# Side-chain substitutions in a nanobody against a glutaredoxin family protein

The target is a glutaredoxin family protein from Pseudomonadota.

Target sequence: MLTLLGRDGCHLCEDMRTALSPWADRFQFAVEEVDIAGKPELEARYGWDIPVLLAGEAEICRHFFDPAALQDWVTGQA

Starting nanobody, numbered sequentially along the chain: QVQLQESGGGLVQAGGSLRLSCAASGRTFIISATGWFRQAPGKEREFVATVEWRSGRTVYADFVKGRFTLSRDNAKNMVYLQMNSLKPEDTAVYYCGAANYVSDDYSDELYGYWGQGTQVTVSS

Co-folded model of the target and the binder:
Amino acid sequence: MLTLLGRDGCHLCEDMRTALSPWADRFQFAVEEVDIAGKPELEARYGWDIPVLLAGEAEICRHFFDPAALQDWVTGQA
Amino acid sequence: QVQLQESGGGLVQAGGSLRLSCAASGRTFIISATGWFRQAPGKEREFVATVEWRSGRTVYADFVKGRFTLSRDNAKNMVYLQMNSLKPEDTAVYYCGAANYVSDDYSDELYGYWGQGTQVTVSS
Repeated sequence: MLTLLGRDGCHLCEDMRTALSPWADRFQFAVEEVDIAGKPELEARYGWDIPVLLAGEAEICRHFFDPAALQDWVTGQA
Repeated sequence: QVQLQESGGGLVQAGGSLRLSCAASGRTFIISATGWFRQAPGKEREFVATVEWRSGRTVYADFVKGRFTLSRDNAKNMVYLQMNSLKPEDTAVYYCGAANYVSDDYSDELYGYWGQGTQVTVSS
């Protein structure tokens, strides 16, 4: 399961969600979308860096979808 | 980080026009909306207008009443505020602000990057 940090109205967040969807379908992993709005620690840490894609505490990518980084994670899960 | 720089302010007679510009530089890819705010001496900063960068959707404060037009040029990272039919009560420092998400709450707390401001003075 991956975590996608973002918020409503964030255009880059919408872009990453869209790019991630076919990968989640193909490799059968879940994505938990976390809205940082109203969560002060998340807003302070990530507010101007969203979207952020995490695997646990490890970051896969931020701002823009990185297919190579996601492929590396997928490969490590096999 | 995003840097914003306003320009186009000045002195104009009542009924006149000015065009303000807001230039964005740096990590401009994070910007989802640019807004204009103004602050007269002794008053709180108040919302004037905002534009969504991708859609071009604009929202204006009620006191604008069709006198101002906000537009954007995404290729140049510019937002413009055309101000017509200016009144002495429009005298203020005008600021542009940038937000990395769009919202129907036009409070200045949603904007995280600000320019230095440009003075608009409207004489009677």

All structures and outcomes here come from computed predictions, and none reflects a measured affinity.

## CDR1 and CDR3 near target G9 and F64

The first mutant carries F29H in the nanobody's CDR1 and ranks worse than the starting design. F29 packs against target H63 and F64, whereas histidine reaches only F64. A smaller, more polar ring probably covers this aromatic patch less well. The starting design remains the parent, meaning the best design so far, from which each mutant is made.

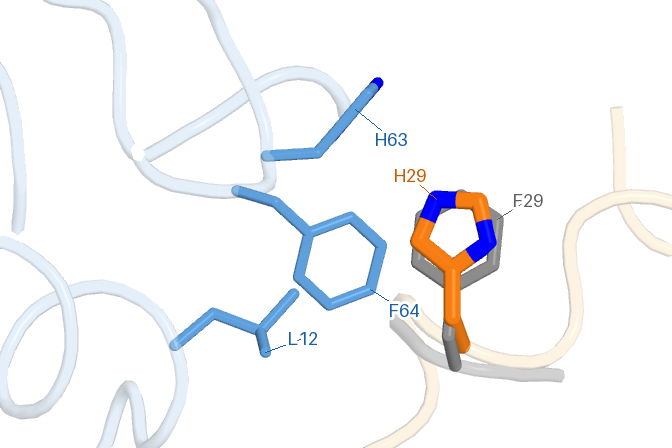
F29H beside target L12, H63 and F64, with the old side chain in gray, the new one in orange and target residues in blue. Each close-up shows one of several predicted models, with close polar atoms joined by dashes; some don't hold up in repeat predictions, and the text doesn't count them.

Combining F29S with Y101W in CDR3 is predicted to be strongly deleterious. In the parent, Y101 hydrogen-bonds to target R7 and lies against R7, G9 and C10. The mutant cannot be placed on the target with confidence, so its contacts are unknown. Removing one ring or enlarging the other could each be responsible, and neither substitution is kept.

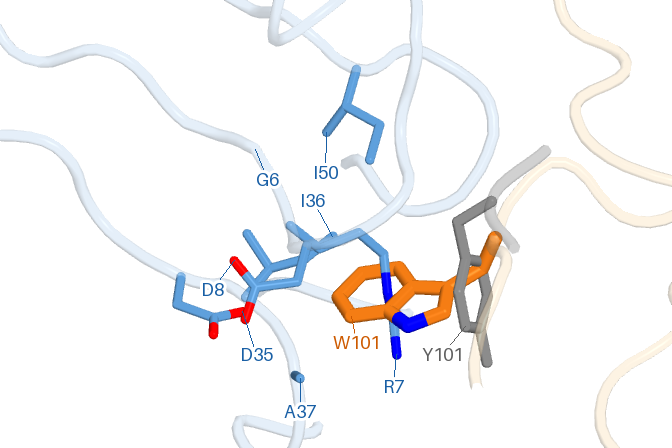
Y101W, with the mutant laid onto the parent's pose, among target G6, R7, D8, D35, I36, A37 and I50.

V102L, also in CDR3, is predicted to be neutral. Both valine and leucine rest on target G9 and form a backbone-to-backbone hydrogen bond with it, an interaction that needs no particular side chain. The longer leucine also reaches target H11, without apparent gain. The parent keeps valine.

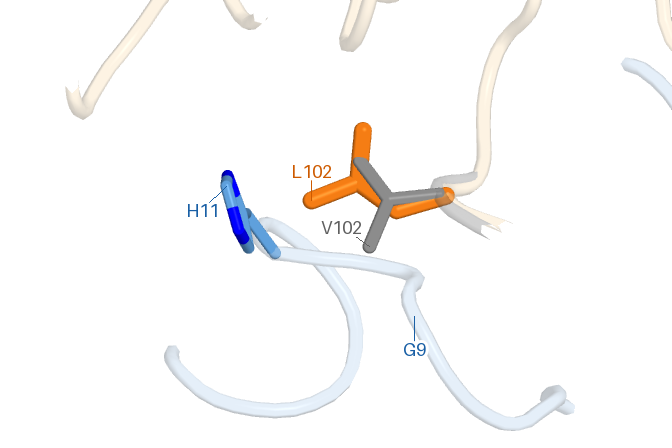
V102L next to target G9 and H11.

The CDR1 double mutant F29M+S32Q ranks worse. Methionine retains the contact with target F64 but loses H63. Glutamine packs on target H11, where serine only grazed G9 and H11, and nanobody I30 gains contacts with target L12 and H63. New contacts therefore do not guarantee a better design, though the cost cannot be assigned to either substitution. Both are dropped.

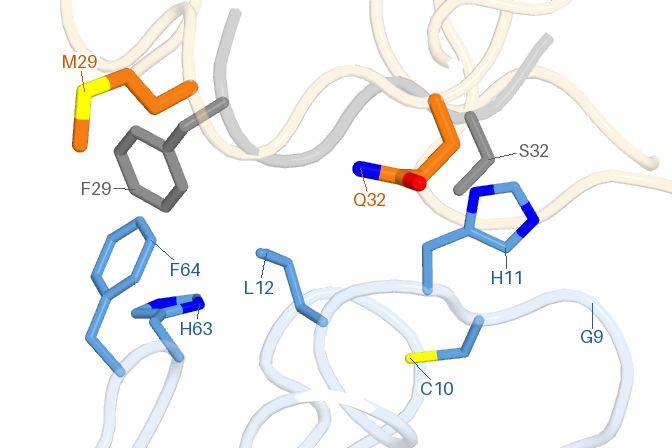
F29M+S32Q with target G9, C10, H11, L12, H63 and F64.

With S32A alone, predicted binding is stronger, and this mutant becomes the parent. Serine's marginal contact with target G9 and H11 gives way to an alanine that makes no consistent contact. The contacts offer no direct explanation, but the hydroxyl may have crowded the edge of the interface or lacked a hydrogen-bonding partner.

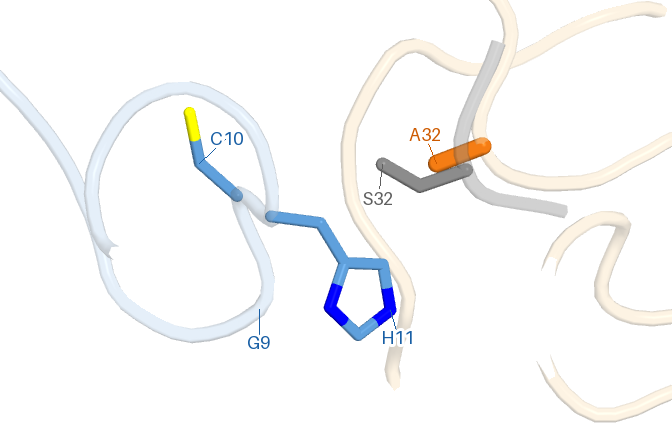
S32A near target G9, C10 and H11.

## The loops around target W48

G112M in CDR3 is predicted to be deleterious. Glycine only brushes target W48, while methionine packs against it, normally a reasonable pairing of nonpolar groups. Glycine can adopt backbone angles that other residues disfavor, so the cost may lie in the shape of the loop. G112 stays.

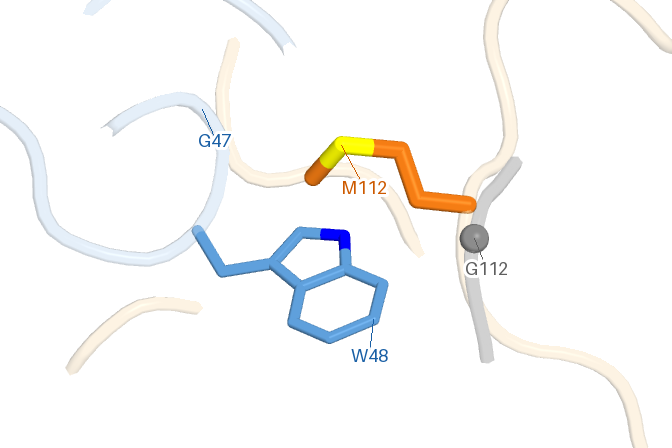
G112M beside target G47 and W48.

The mutant F29W+Y113I ranks better and replaces the parent. Tryptophan preserves the contacts with target H63 and F64 and extends to L12, as suits a broader ring on a largely nonpolar patch. In CDR3, isoleucine takes over tyrosine's packing on target W48. The gain comes despite the loss of a salt bridge between nanobody R27 and target D49. Wider coverage at position 29 is a plausible cause, but the credit belongs to the pair.

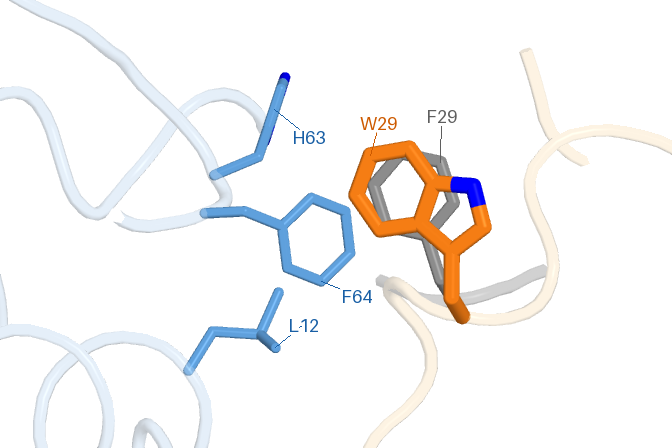
F29W against target L12, H63 and F64.

A99R in CDR3 is predicted to be beneficial and is carried forward. Arginine, like alanine, makes only glancing contact with target W48, and nanobody Y101 loses its hydrogen bond to target R7. These contacts do not account for the improvement. They do suggest that the Y101 hydrogen bond is dispensable.

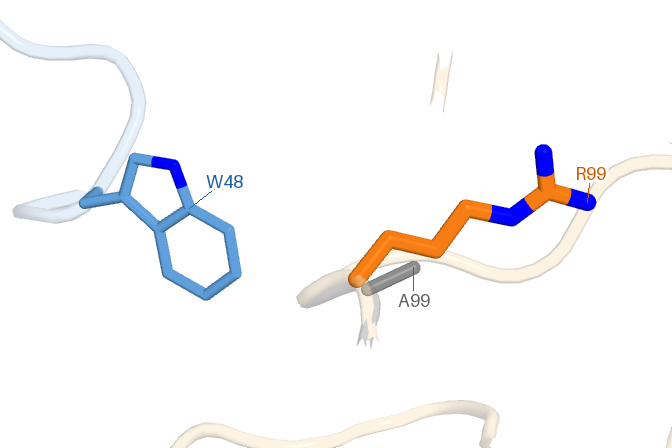
A99R near target W48.

After I30L in CDR1, predicted binding is essentially unchanged. Isoleucine and leucine both pack on target W48. They share size and hydrophobicity and differ in where they branch, a distinction this site seems to tolerate. The parent retains I30.

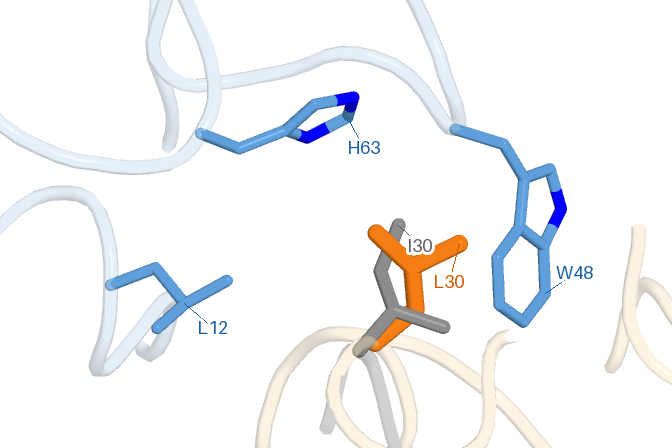
I30L with target L12, W48 and H63.

The CDR3 mutant N100R ranks far worse. Asparagine hydrogen-bonds to the backbone of target G47 while lying against W48, and with arginine no reliable binding pose emerges. A long, charged side chain probably cannot fit where a compact amide approaches the target's main chain. N100 is retained.

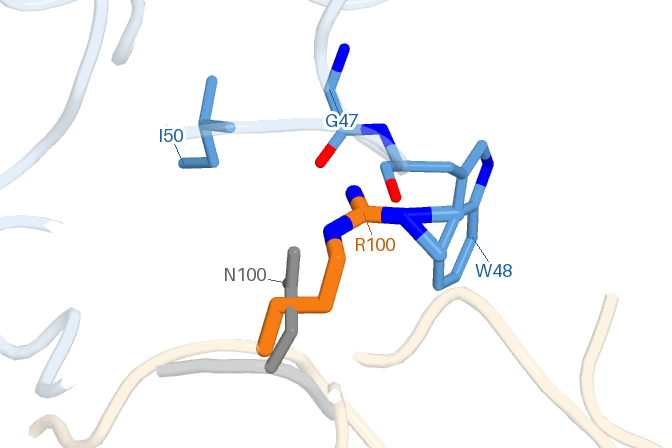
N100R among target G47, W48 and I50.

## Side chains facing target H11, W48 and R7

Predicted binding is weaker with A32T in CDR1. In the current parent, alanine lightly touches target G9 and H11, whereas threonine packs against H11. Alanine has now outranked both serine and threonine, and glutamine appeared in a mutant that ranked worse. The pattern suggests that this position needs a small, nonpolar residue more than it needs contact with H11, and A32 stays.

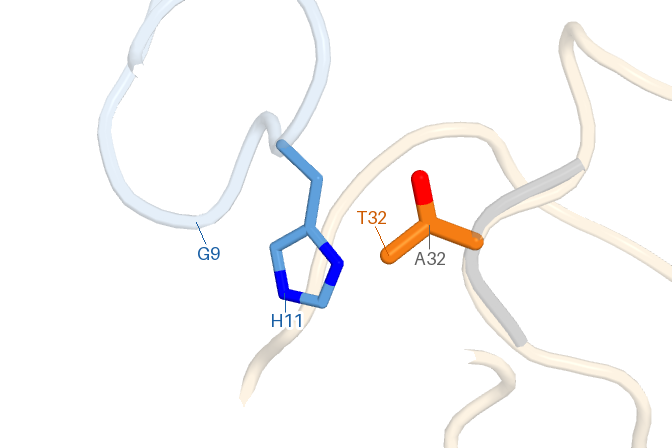
A32T beside target G9 and H11.

I113T in CDR3 also ranks worse and is set aside. Both residues pack on target W48 and both branch at the β-carbon, but threonine is smaller and carries a hydroxyl. It likely offers the indole ring less nonpolar surface than isoleucine does.

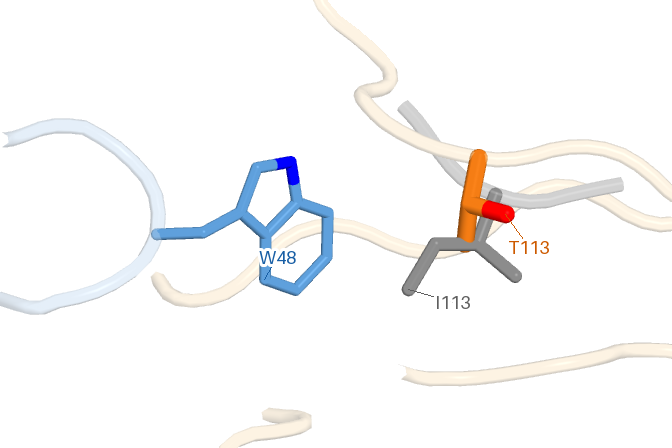
I113T against target W48.

For N100S, predicted binding is much weaker. Serine still hydrogen-bonds to the backbone of target G47 and still packs on W48, so the identity of the partners does not explain the drop. With both a shorter and a longer residue faring badly, the likely requirement is asparagine's particular reach and amide geometry. The parent is unchanged.

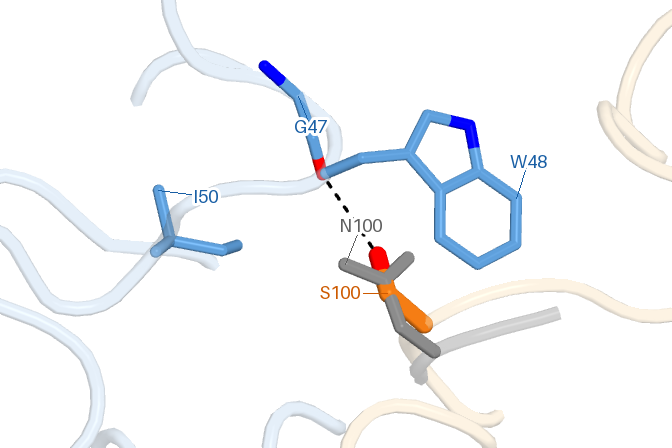
N100S with target G47, W48 and I50.

Y101K is predicted to be strongly deleterious. The parent's tyrosine packs across target R7, G9 and C10, and the lysine mutant has no dependable pose. Lysine lacks a flat ring and would bring a positive charge close to R7, either of which could disrupt the fit. Tyrosine stays.

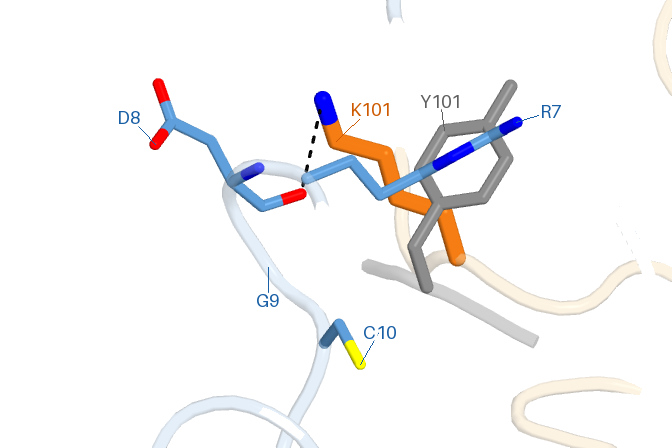
Y101K near target R7, D8, G9 and C10.

Y101R likewise ranks far worse and is discarded. Here too, the model finds no convincing pose to replace the one in which tyrosine covers target R7, G9 and C10. Arginine has a planar end group, but it remains flexible and positively charged. The site appears to favor an uncharged ring, possibly of tyrosine's size, although tryptophan was tested only together with F29S.

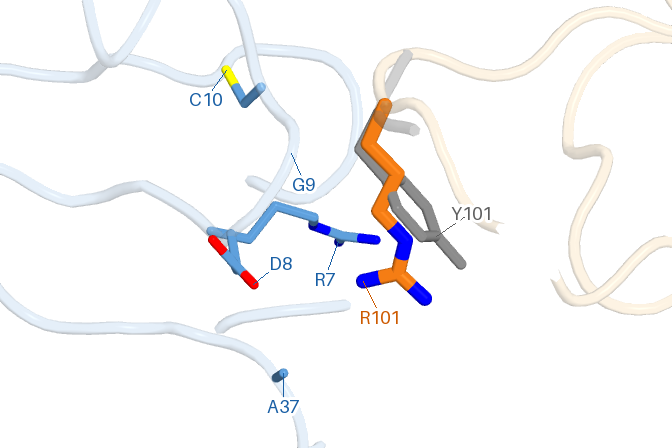
Y101R among target R7, D8, G9, C10 and A37.

## CDR1 and CDR2 at target H11, L12 and D15

The mutant W29M+R54Y is predicted to bind much more weakly and is not kept. Methionine touches target F64 but gives up tryptophan's contacts with L12 and H63. In CDR2, tyrosine maintains arginine's packing on target H11 but cannot form its salt bridge with D15. Both losses are chemically plausible causes, and their shares cannot be separated.

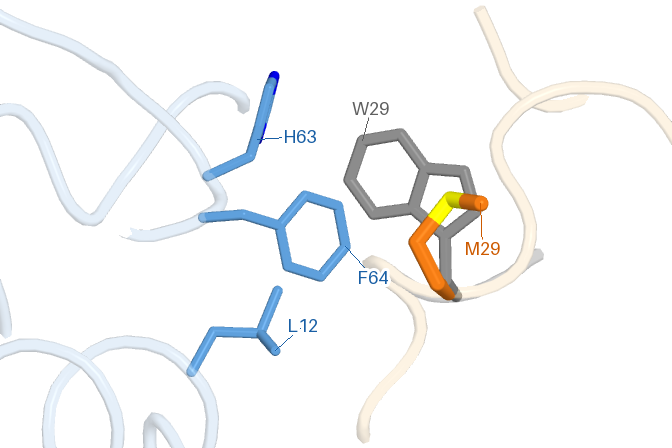
W29M beside target L12, H63 and F64.

## The complete interface

The best design overall is the starting nanobody with F29W+S32A+A99R+Y113I. It ranks far better than the start, and its interface is predicted with confidence.

Final sequence: QVQLQESGGGLVQAGGSLRLSCAASGRTWIIAATGWFRQAPGKEREFVATVEWRSGRTVYADFVKGRFTLSRDNAKNMVYLQMNSLKPEDTAVYYCGARNYVSDDYSDELYGIWGQGTQVTVSS

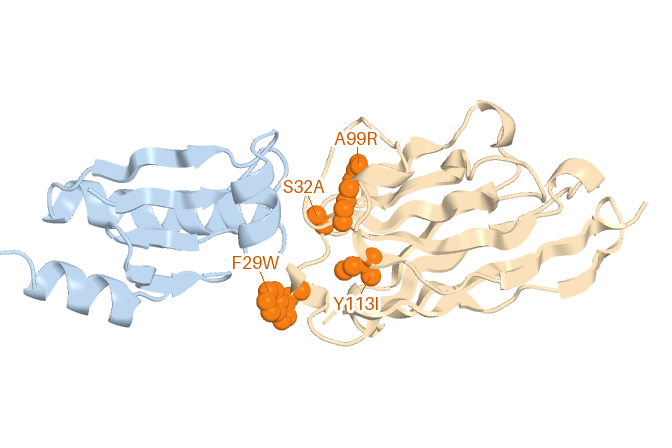
The final complex, with the target in pale blue, the nanobody in pale orange and the side chains that differ from the start as orange spheres.

The predictions favor keeping N100 and Y101 in the nanobody's CDR3. The asparagine meets the backbone of target G47 and the side of W48, while the tyrosine covers target R7, G9 and C10. Every mutant that replaces either ranks far worse. Next to them, nanobody position 102 hydrogen-bonds through its backbone to target G9 and accepts valine or leucine.

The patch formed by target L12, H63 and F64 appears to prefer a large hydrophobic ring at nanobody position 29, with tryptophan giving the widest coverage. Target W48 is well served by aliphatic side chains: isoleucine or leucine at nanobody position 30, and isoleucine at 113. Nanobody R54 supplies both packing on target H11 and a charge complementary to D15, though it was never varied alone. Arginine is also favored at nanobody position 99, for reasons the contacts leave open.

In the nanobody, the predictions argue against smaller or more polar residues at 29, threonine at 113, positive charge at 101 and a change of length at 100. They also favor leaving alanine at 32 and glycine at 112, where bulkier side chains add contact with the target yet rank worse.